Interviewer: The target is a DUF2513 domain-containing protein from Pelomicrobium methylotrophicum.

Target sequence: MSTRPAASICWRSTTPTSGAEVRLDWECARAILKALEDLPEPEGRLMPGDVAGWPWQVVSHHIELLGEAGLIKAQCVRALGTEPLCYGQRLTFAGHELLSAMRQQTLWNRVKARVRDAGLEMTVEAIKSAAAAIARELIGG

Starting minibinder: NPYDGMSARELRELKFNRIIAFEAKQYQQNPGKLSPEKLAEIKKIVSDFEKEMDPLIAKVAAEEAAAAQ

Predicted structure:
């Protein structure tokens, strides 16, 4: 195995391989997905400064990661000698599906707890599987 | 009129590209979290630019729609 995790998590590792990389923060990712769902217009754009709670560089990096994972449509721009600025345009269908497990805070808290209690890494697959299990429990009882 | 001859689509693209370039410059000058005061300043300038551009874009779009009938 390389020093980078692979397999069924997002195309970039959710676990950084060195101290220079920003770790994936699923609360940041959730904030981005929710903000994109709330955009009123197809030509609207979610700028990194629009998401409170993190430095804009962290938000920009998460926008890039979510775009590369196919969860959002994003664009990244770079002026010479600067860090890239990435902005979100819209959710993809896959992004909408993932957000269904994260949108409501009560469900999201239960999803996080279930993934943690199972000893699993937080991944798109783990989130969706936990949400499905919780939904079956709620409907059945 | 620096916008003379531009289509509604071209004007929308110009508006978004200028906003992106402006915000990118502001972010690079302010590493980390933006202060609430700096964010408000940025958004005010963007809003003022939108107030300039949006009526023009709407007018040109309406003219294009009328010409297409």

Designer: Nothing here is measured in a laboratory; every structure and every effect on binding comes from computational prediction.

Interviewer: The first trial is Y27A in the binder. Does it gain or lose affinity?

Designer: It is predicted to lose affinity. Y27, on the binder's first helix, lies against target P48, G49, W56 and L85. It also hydrogen-bonds to the target's G49 backbone and, through its own backbone, to W56. With alanine, no reliable binding arrangement emerges, probably because a methyl group cannot replace the ring's broad surface.

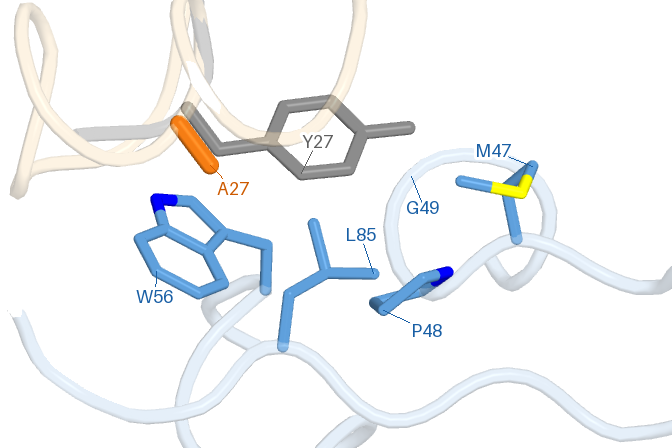
Y27A overlaid on the earlier pose near target P48, G49, W56 and L85, with the old side chain gray, the new one orange and target residues blue. Here and below, any dashes link polar atoms that lie close in one sampled model; the text follows the consensus of the predictions, so the two can differ.

Interviewer: True or false: I20L strengthens binding.

Designer: False; predicted binding is essentially unchanged. I20, also on the first helix, touches target R45, M47 and Y87. Leucine keeps only M47, and binder A24 loses target L85, so those lost contacts appear dispensable here. The starting design remains the parent sequence.

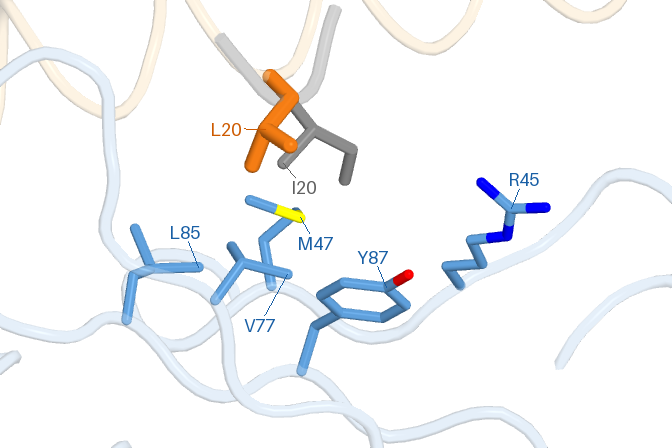
I20L beside target R45, M47 and Y87.

Interviewer: Is N30L+G32N going to bind worse?

Designer: No, about equally in the prediction. Both positions lie in the loop after the first helix. Their backbones hydrogen-bond to target W56, and that of G32 also to target Q57. The replacements only graze W56, so the design seems able to spare those bonds.

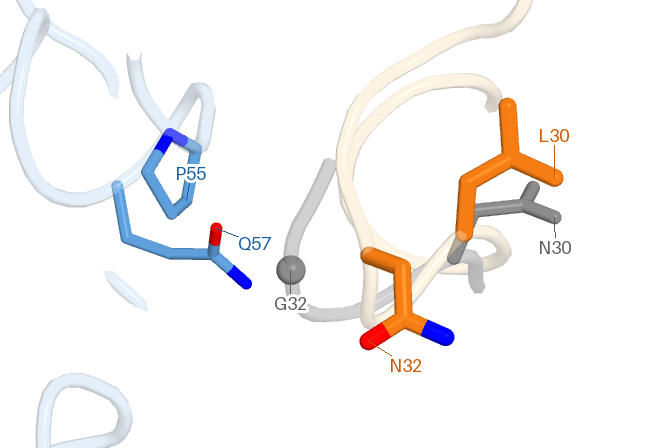
N30L+G32N near target P55 and Q57.

Interviewer: Is binding better after E23D+L34V, or not?

Designer: It's predicted to be worse, with no dependable pose. E23, on the first helix, rests on target M47 near the like-charged D50, while loop residue L34 just brushes target G49. Both replacements are shorter and may fail to reach, but either could be responsible.

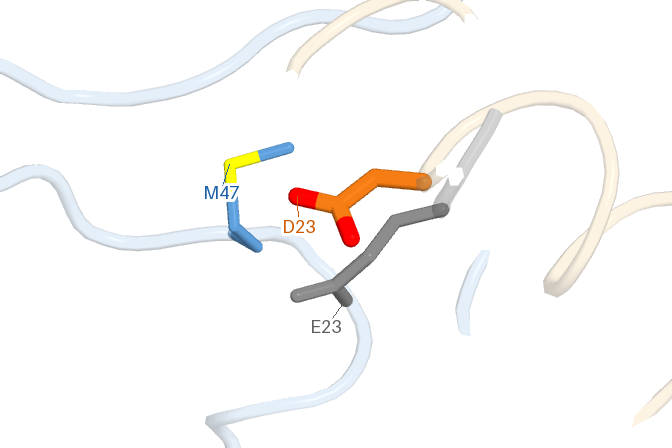
E23D beside target M47.

Interviewer: Does Y27S+N30R gain or lose affinity?

Designer: It loses predicted affinity, and its placement becomes uncertain. Serine has a hydroxyl but no ring to cover target P48, G49, W56 and L85. That echoes Y27A, although arginine, at a loop position that bonds to target W56, may contribute.

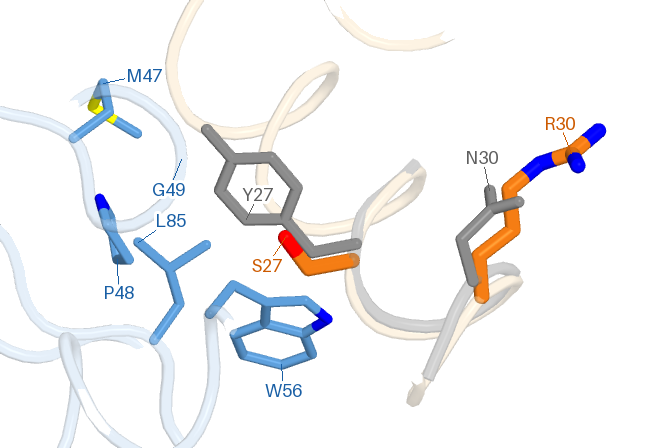
Y27S+N30R overlaid on the earlier pose near target P48, G49, W56 and L85.

Interviewer: True or false: E23F strengthens binding.

Designer: False; modelled binding gets weaker, with no convincing pose. Phenylalanine might seem a good partner for target M47, and it removes the negative charge near target D50. But with target R45 also nearby, this spot may prefer a flexible, charged side chain to a rigid ring.

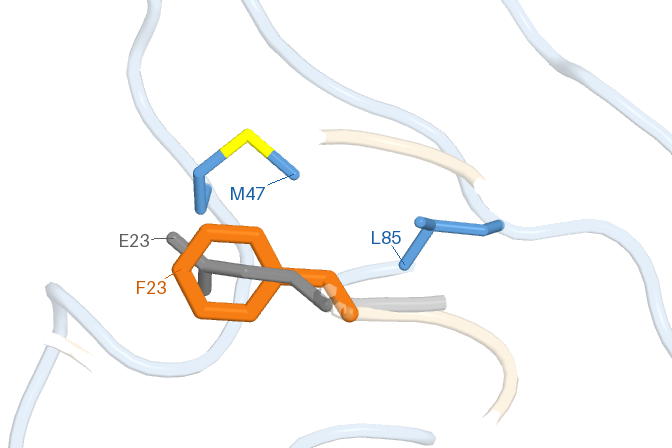
E23F near target M47 and L85.

Interviewer: Will E23K+K43Y bind worse?

Designer: No, it is expected to bind about equally. K23 keeps the contact with target M47 and forms a salt bridge to target D50. Meanwhile the second helix gives up its own bridge to D50, since Y43 makes no lasting contact, and binder F16 leaves target R45. One bridge may simply replace the other.

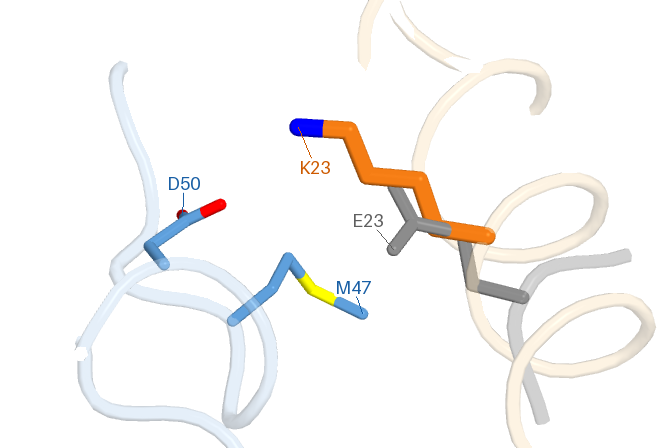
E23K beside target M47 and D50.

Interviewer: Is binding better after Q28T+K33N?

Designer: Not better; the prediction is about the same. Q28, late in the first helix, touches target W56 and T82 and hydrogen-bonds to the target's E83 backbone. Threonine retains only W56. In the binder's loop, N33 keeps target P55 but loses W54. Neither original side chain looks essential, and the parent sequence is still the starting design.

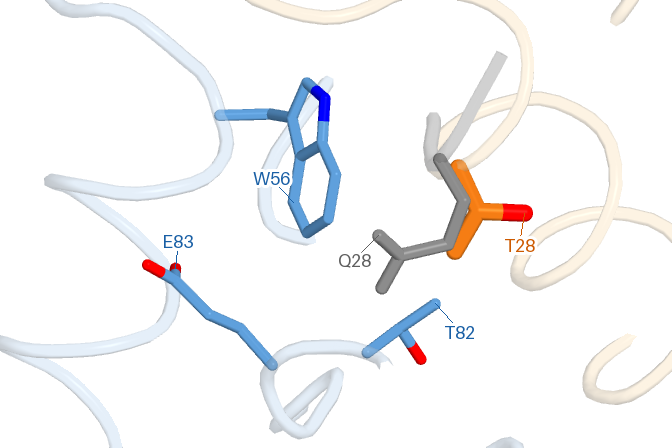
Q28T near target W56, T82 and E83.

Interviewer: What about A21H+Q28W: a gain or a loss?

Designer: A large predicted gain, and this becomes the parent sequence. W28 keeps glutamine's contacts, including the bond to the target's E83 backbone, and extends over target V77, R78, A79 and L85. Binder E23 now forms a salt bridge with target R45 and no longer sits close to D50, while binder F16 and A24 lose target R45 and L85, respectively.

Position 21 makes no steady contact before or after. The likelier cause is therefore tryptophan's wide ring covering a largely nonpolar patch, though the two substitutions are not separated.

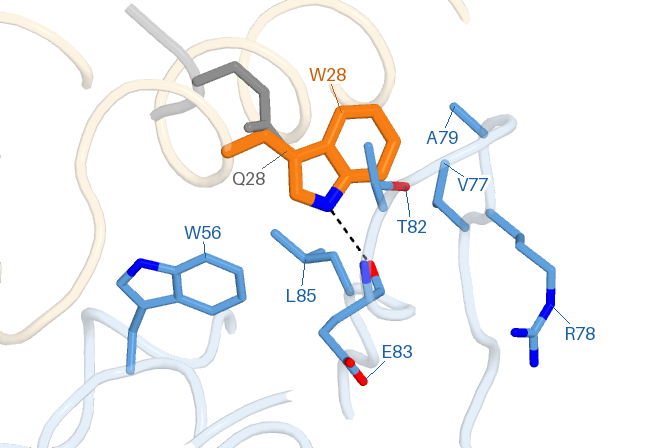
Q28W among target W56, V77, R78, A79, T82, E83 and L85.

Interviewer: True or false: I20A+W28N strengthens binding.

Designer: False; computed binding is essentially unchanged, so the parent sequence stays. N28 touches target W56, T82 and E83 and preserves the bond to the E83 backbone, but gives up the rest of the patch. A20 trades target M47 and Y87 for V77, binder L34 gains target W56, and binder F16 loses target Y87. The contacts don't explain why so much lost surface costs so little, but tryptophan is evidently not the only option.

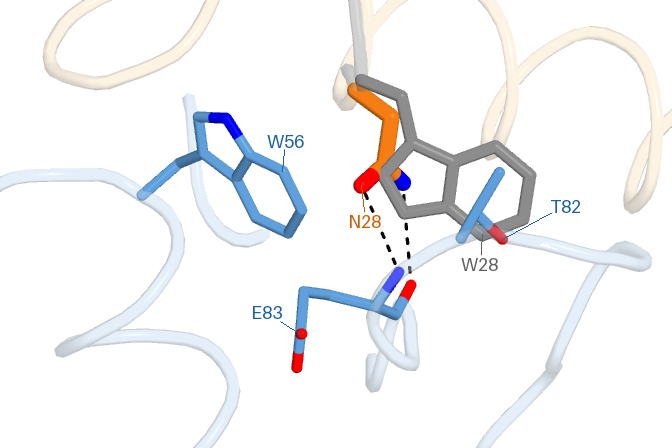
W28N near target W56, T82 and E83, with the old binder overlaid on the new pose.

Interviewer: Is W28L+G32N going to bind worse?

Designer: Yes, far worse in the prediction, with no trustworthy pose. Leucine's side chain cannot hydrogen-bond to the target's E83 backbone as glutamine, tryptophan and asparagine can. Replacing G32 may also disturb the loop's bonds to target W56 and Q57. G32N was tolerated earlier alongside N30L, which points toward leucine without isolating it.

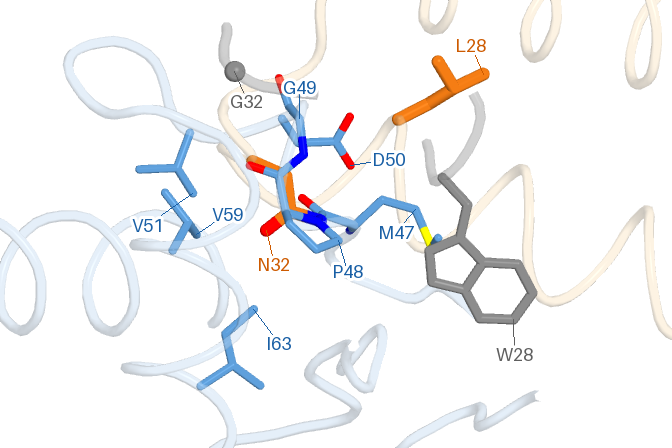
W28L+G32N overlaid on the earlier pose, with target M47, P48, G49, D50, V51, V59 and I63 drawn.

Interviewer: Is binding better after I19V+Y27F, or not?

Designer: It's expected to be worse. F27 keeps the ring's contacts and the backbone bond to target W56, but without a hydroxyl it cannot bond to the target's G49 backbone. On the same helix, V19 loses isoleucine's faint touch on target R45, E23 loses its bridge to that arginine, and F16 regains contact with it. The missing hydroxyl is a plausible cause, but I19V may share the blame.

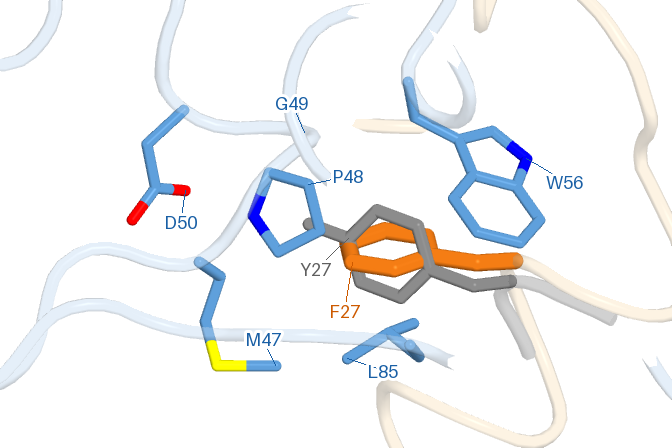
Y27F beside target M47, P48, G49, D50, W56 and L85.

Interviewer: Does L39M gain or lose affinity?

Designer: It loses affinity in the model. Position 39, on the second helix, sits against target G49 with either residue, and binder F16 picks up target R45. Those contacts don't account for the decline. Perhaps a longer, more flexible chain fits less well against the target's backbone.

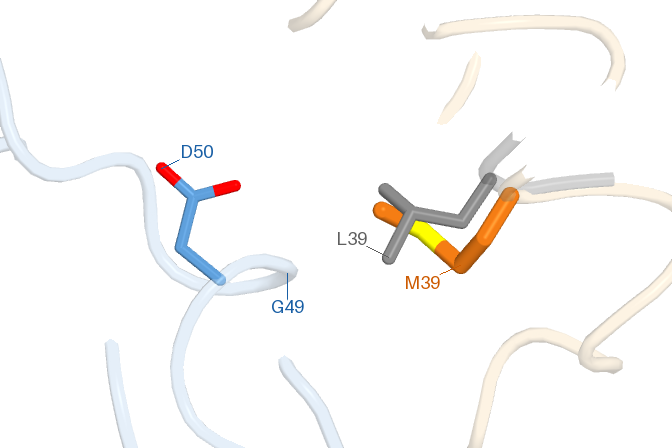
L39M near target G49 and D50.

Interviewer: True or false: A24M strengthens binding.

Designer: False; predicted binding gets much weaker. A24 lies one helical turn from W28 and touches target V77. Methionine still touches V77, and binder F16 gains target R45, but W28 loses both target V77 and A79. The added bulk probably crowds the tryptophan off part of its patch.

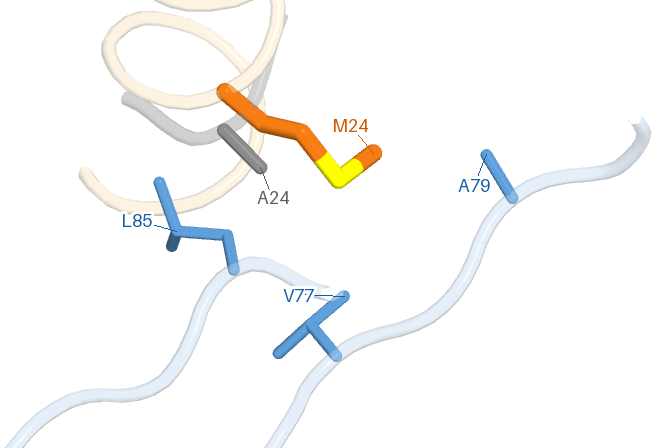
A24M near target V77, A79 and L85.

Interviewer: Will E23I+W28E bind worse?

Designer: Yes, it is modelled as far worse, and no credible pose remains. Isoleucine cannot keep the salt bridge to target R45. Glutamate at 28 puts a charge by the nonpolar patch and has no hydrogen to donate to the target's E83 backbone. Either change could do the damage.

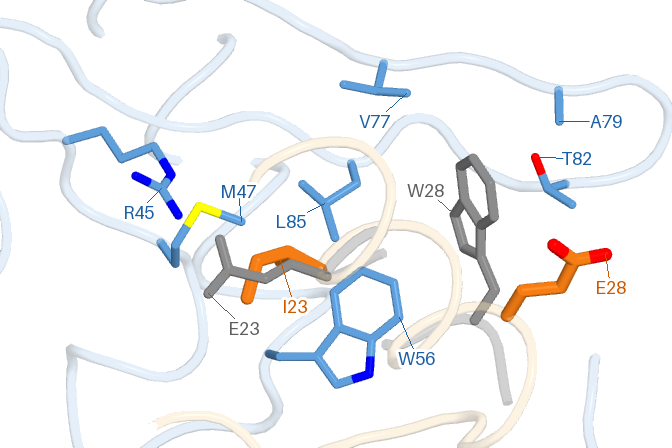
E23I+W28E overlaid on the earlier pose near target R45, M47, W56, V77, A79, T82 and L85.

Interviewer: Is binding better after N30W+L34M?

Designer: Better, yes, by prediction, and both substitutions join the parent sequence. W30 keeps the backbone bond to target W56 and adds side-chain packing against it. M34 settles onto target G49, which leucine only skimmed. Binder I20 gains target V77 and binder K33 gains target G53, while W28 loses target L85 and G32 its bond to target Q57. A snugger, more nonpolar loop may explain the gain, with neither substitution isolated.

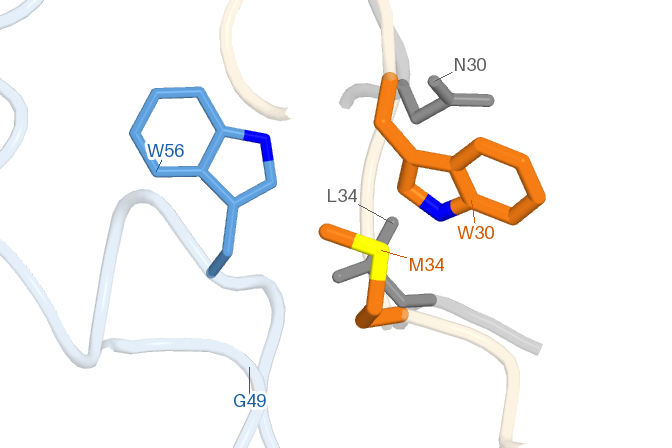
N30W+L34M beside target G49 and W56.

Interviewer: Does W28Q+W30N gain or lose affinity?

Designer: It shows a large predicted loss. Both positions return to their starting residues. Q28 abandons tryptophan's patch, instead touching target L80 and bonding to its backbone. N30 keeps its backbone bond to target W56 but not the packing, and binder M34 comes off target G49. This suggests that the tryptophans, taken together, matter greatly in this design.

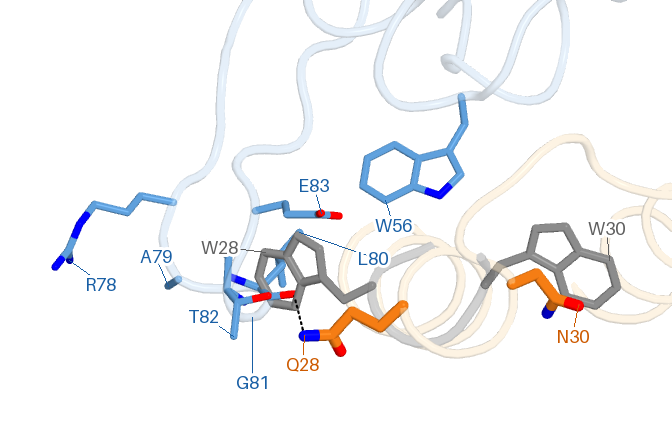
W28Q+W30N near target W56 and the stretch from R78 to E83.

Interviewer: True or false: L39V strengthens binding.

Designer: True, predicted binding improves, and the substitution is carried forward. Valine still meets target G49, while binder M34 gains target W56 and binder I20 loses target M47. A compact side chain may let the neighboring loop settle closer, which would also fit the decline with the longer methionine at 39.

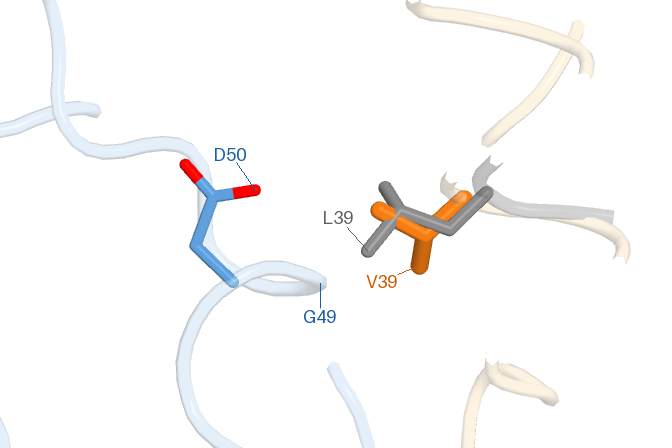
L39V near target G49 and D50.

Interviewer: Which design is best overall?

Designer: The one carrying A21H+Q28W+N30W+L34M+L39V. It is predicted to bind far better than the start, with a confidently modelled interface.

Its sequence is: NPYDGMSARELRELKFNRIIHFEAKQYWQWPGKMSPEKVAEIKKIVSDFEKEMDPLIAKVAAEEAAAAQ

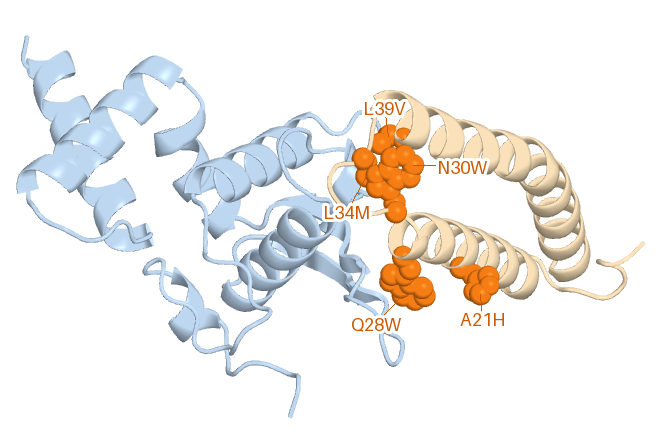
The whole final complex, with the target pale blue, the binder pale orange and side chains that differ from the start as orange spheres.

Interviewer: What does this target want from a binder?

Designer: The predictions favor aromatic side chains around target W56. Tyrosine at binder position 27 covers the target's M47 to G49 stretch and bonds to the G49 backbone. Tryptophan at 28 reaches target V77, A79 and T82 and bonds to the E83 backbone, though asparagine holds up when paired with I20A. In the binder's loop, they favor W30 and M34 together, with G32 and K33 making more replaceable contacts.

Around that core, they favor a small residue at 24, a compact valine at 39, and a long, charged side chain at 23 that can lie on target M47 and pair with R45 or D50. Binder K43 supplies the bridge to D50 in the best design, and position 20 tolerates some variation.

The predictions argue against removing the ring at 27, placing methionine at 24 or 39, or putting phenylalanine at 23. With less certainty, because these substitutions come in pairs, they also disfavor phenylalanine at 27, aspartate or isoleucine at 23, and leucine or glutamate at 28.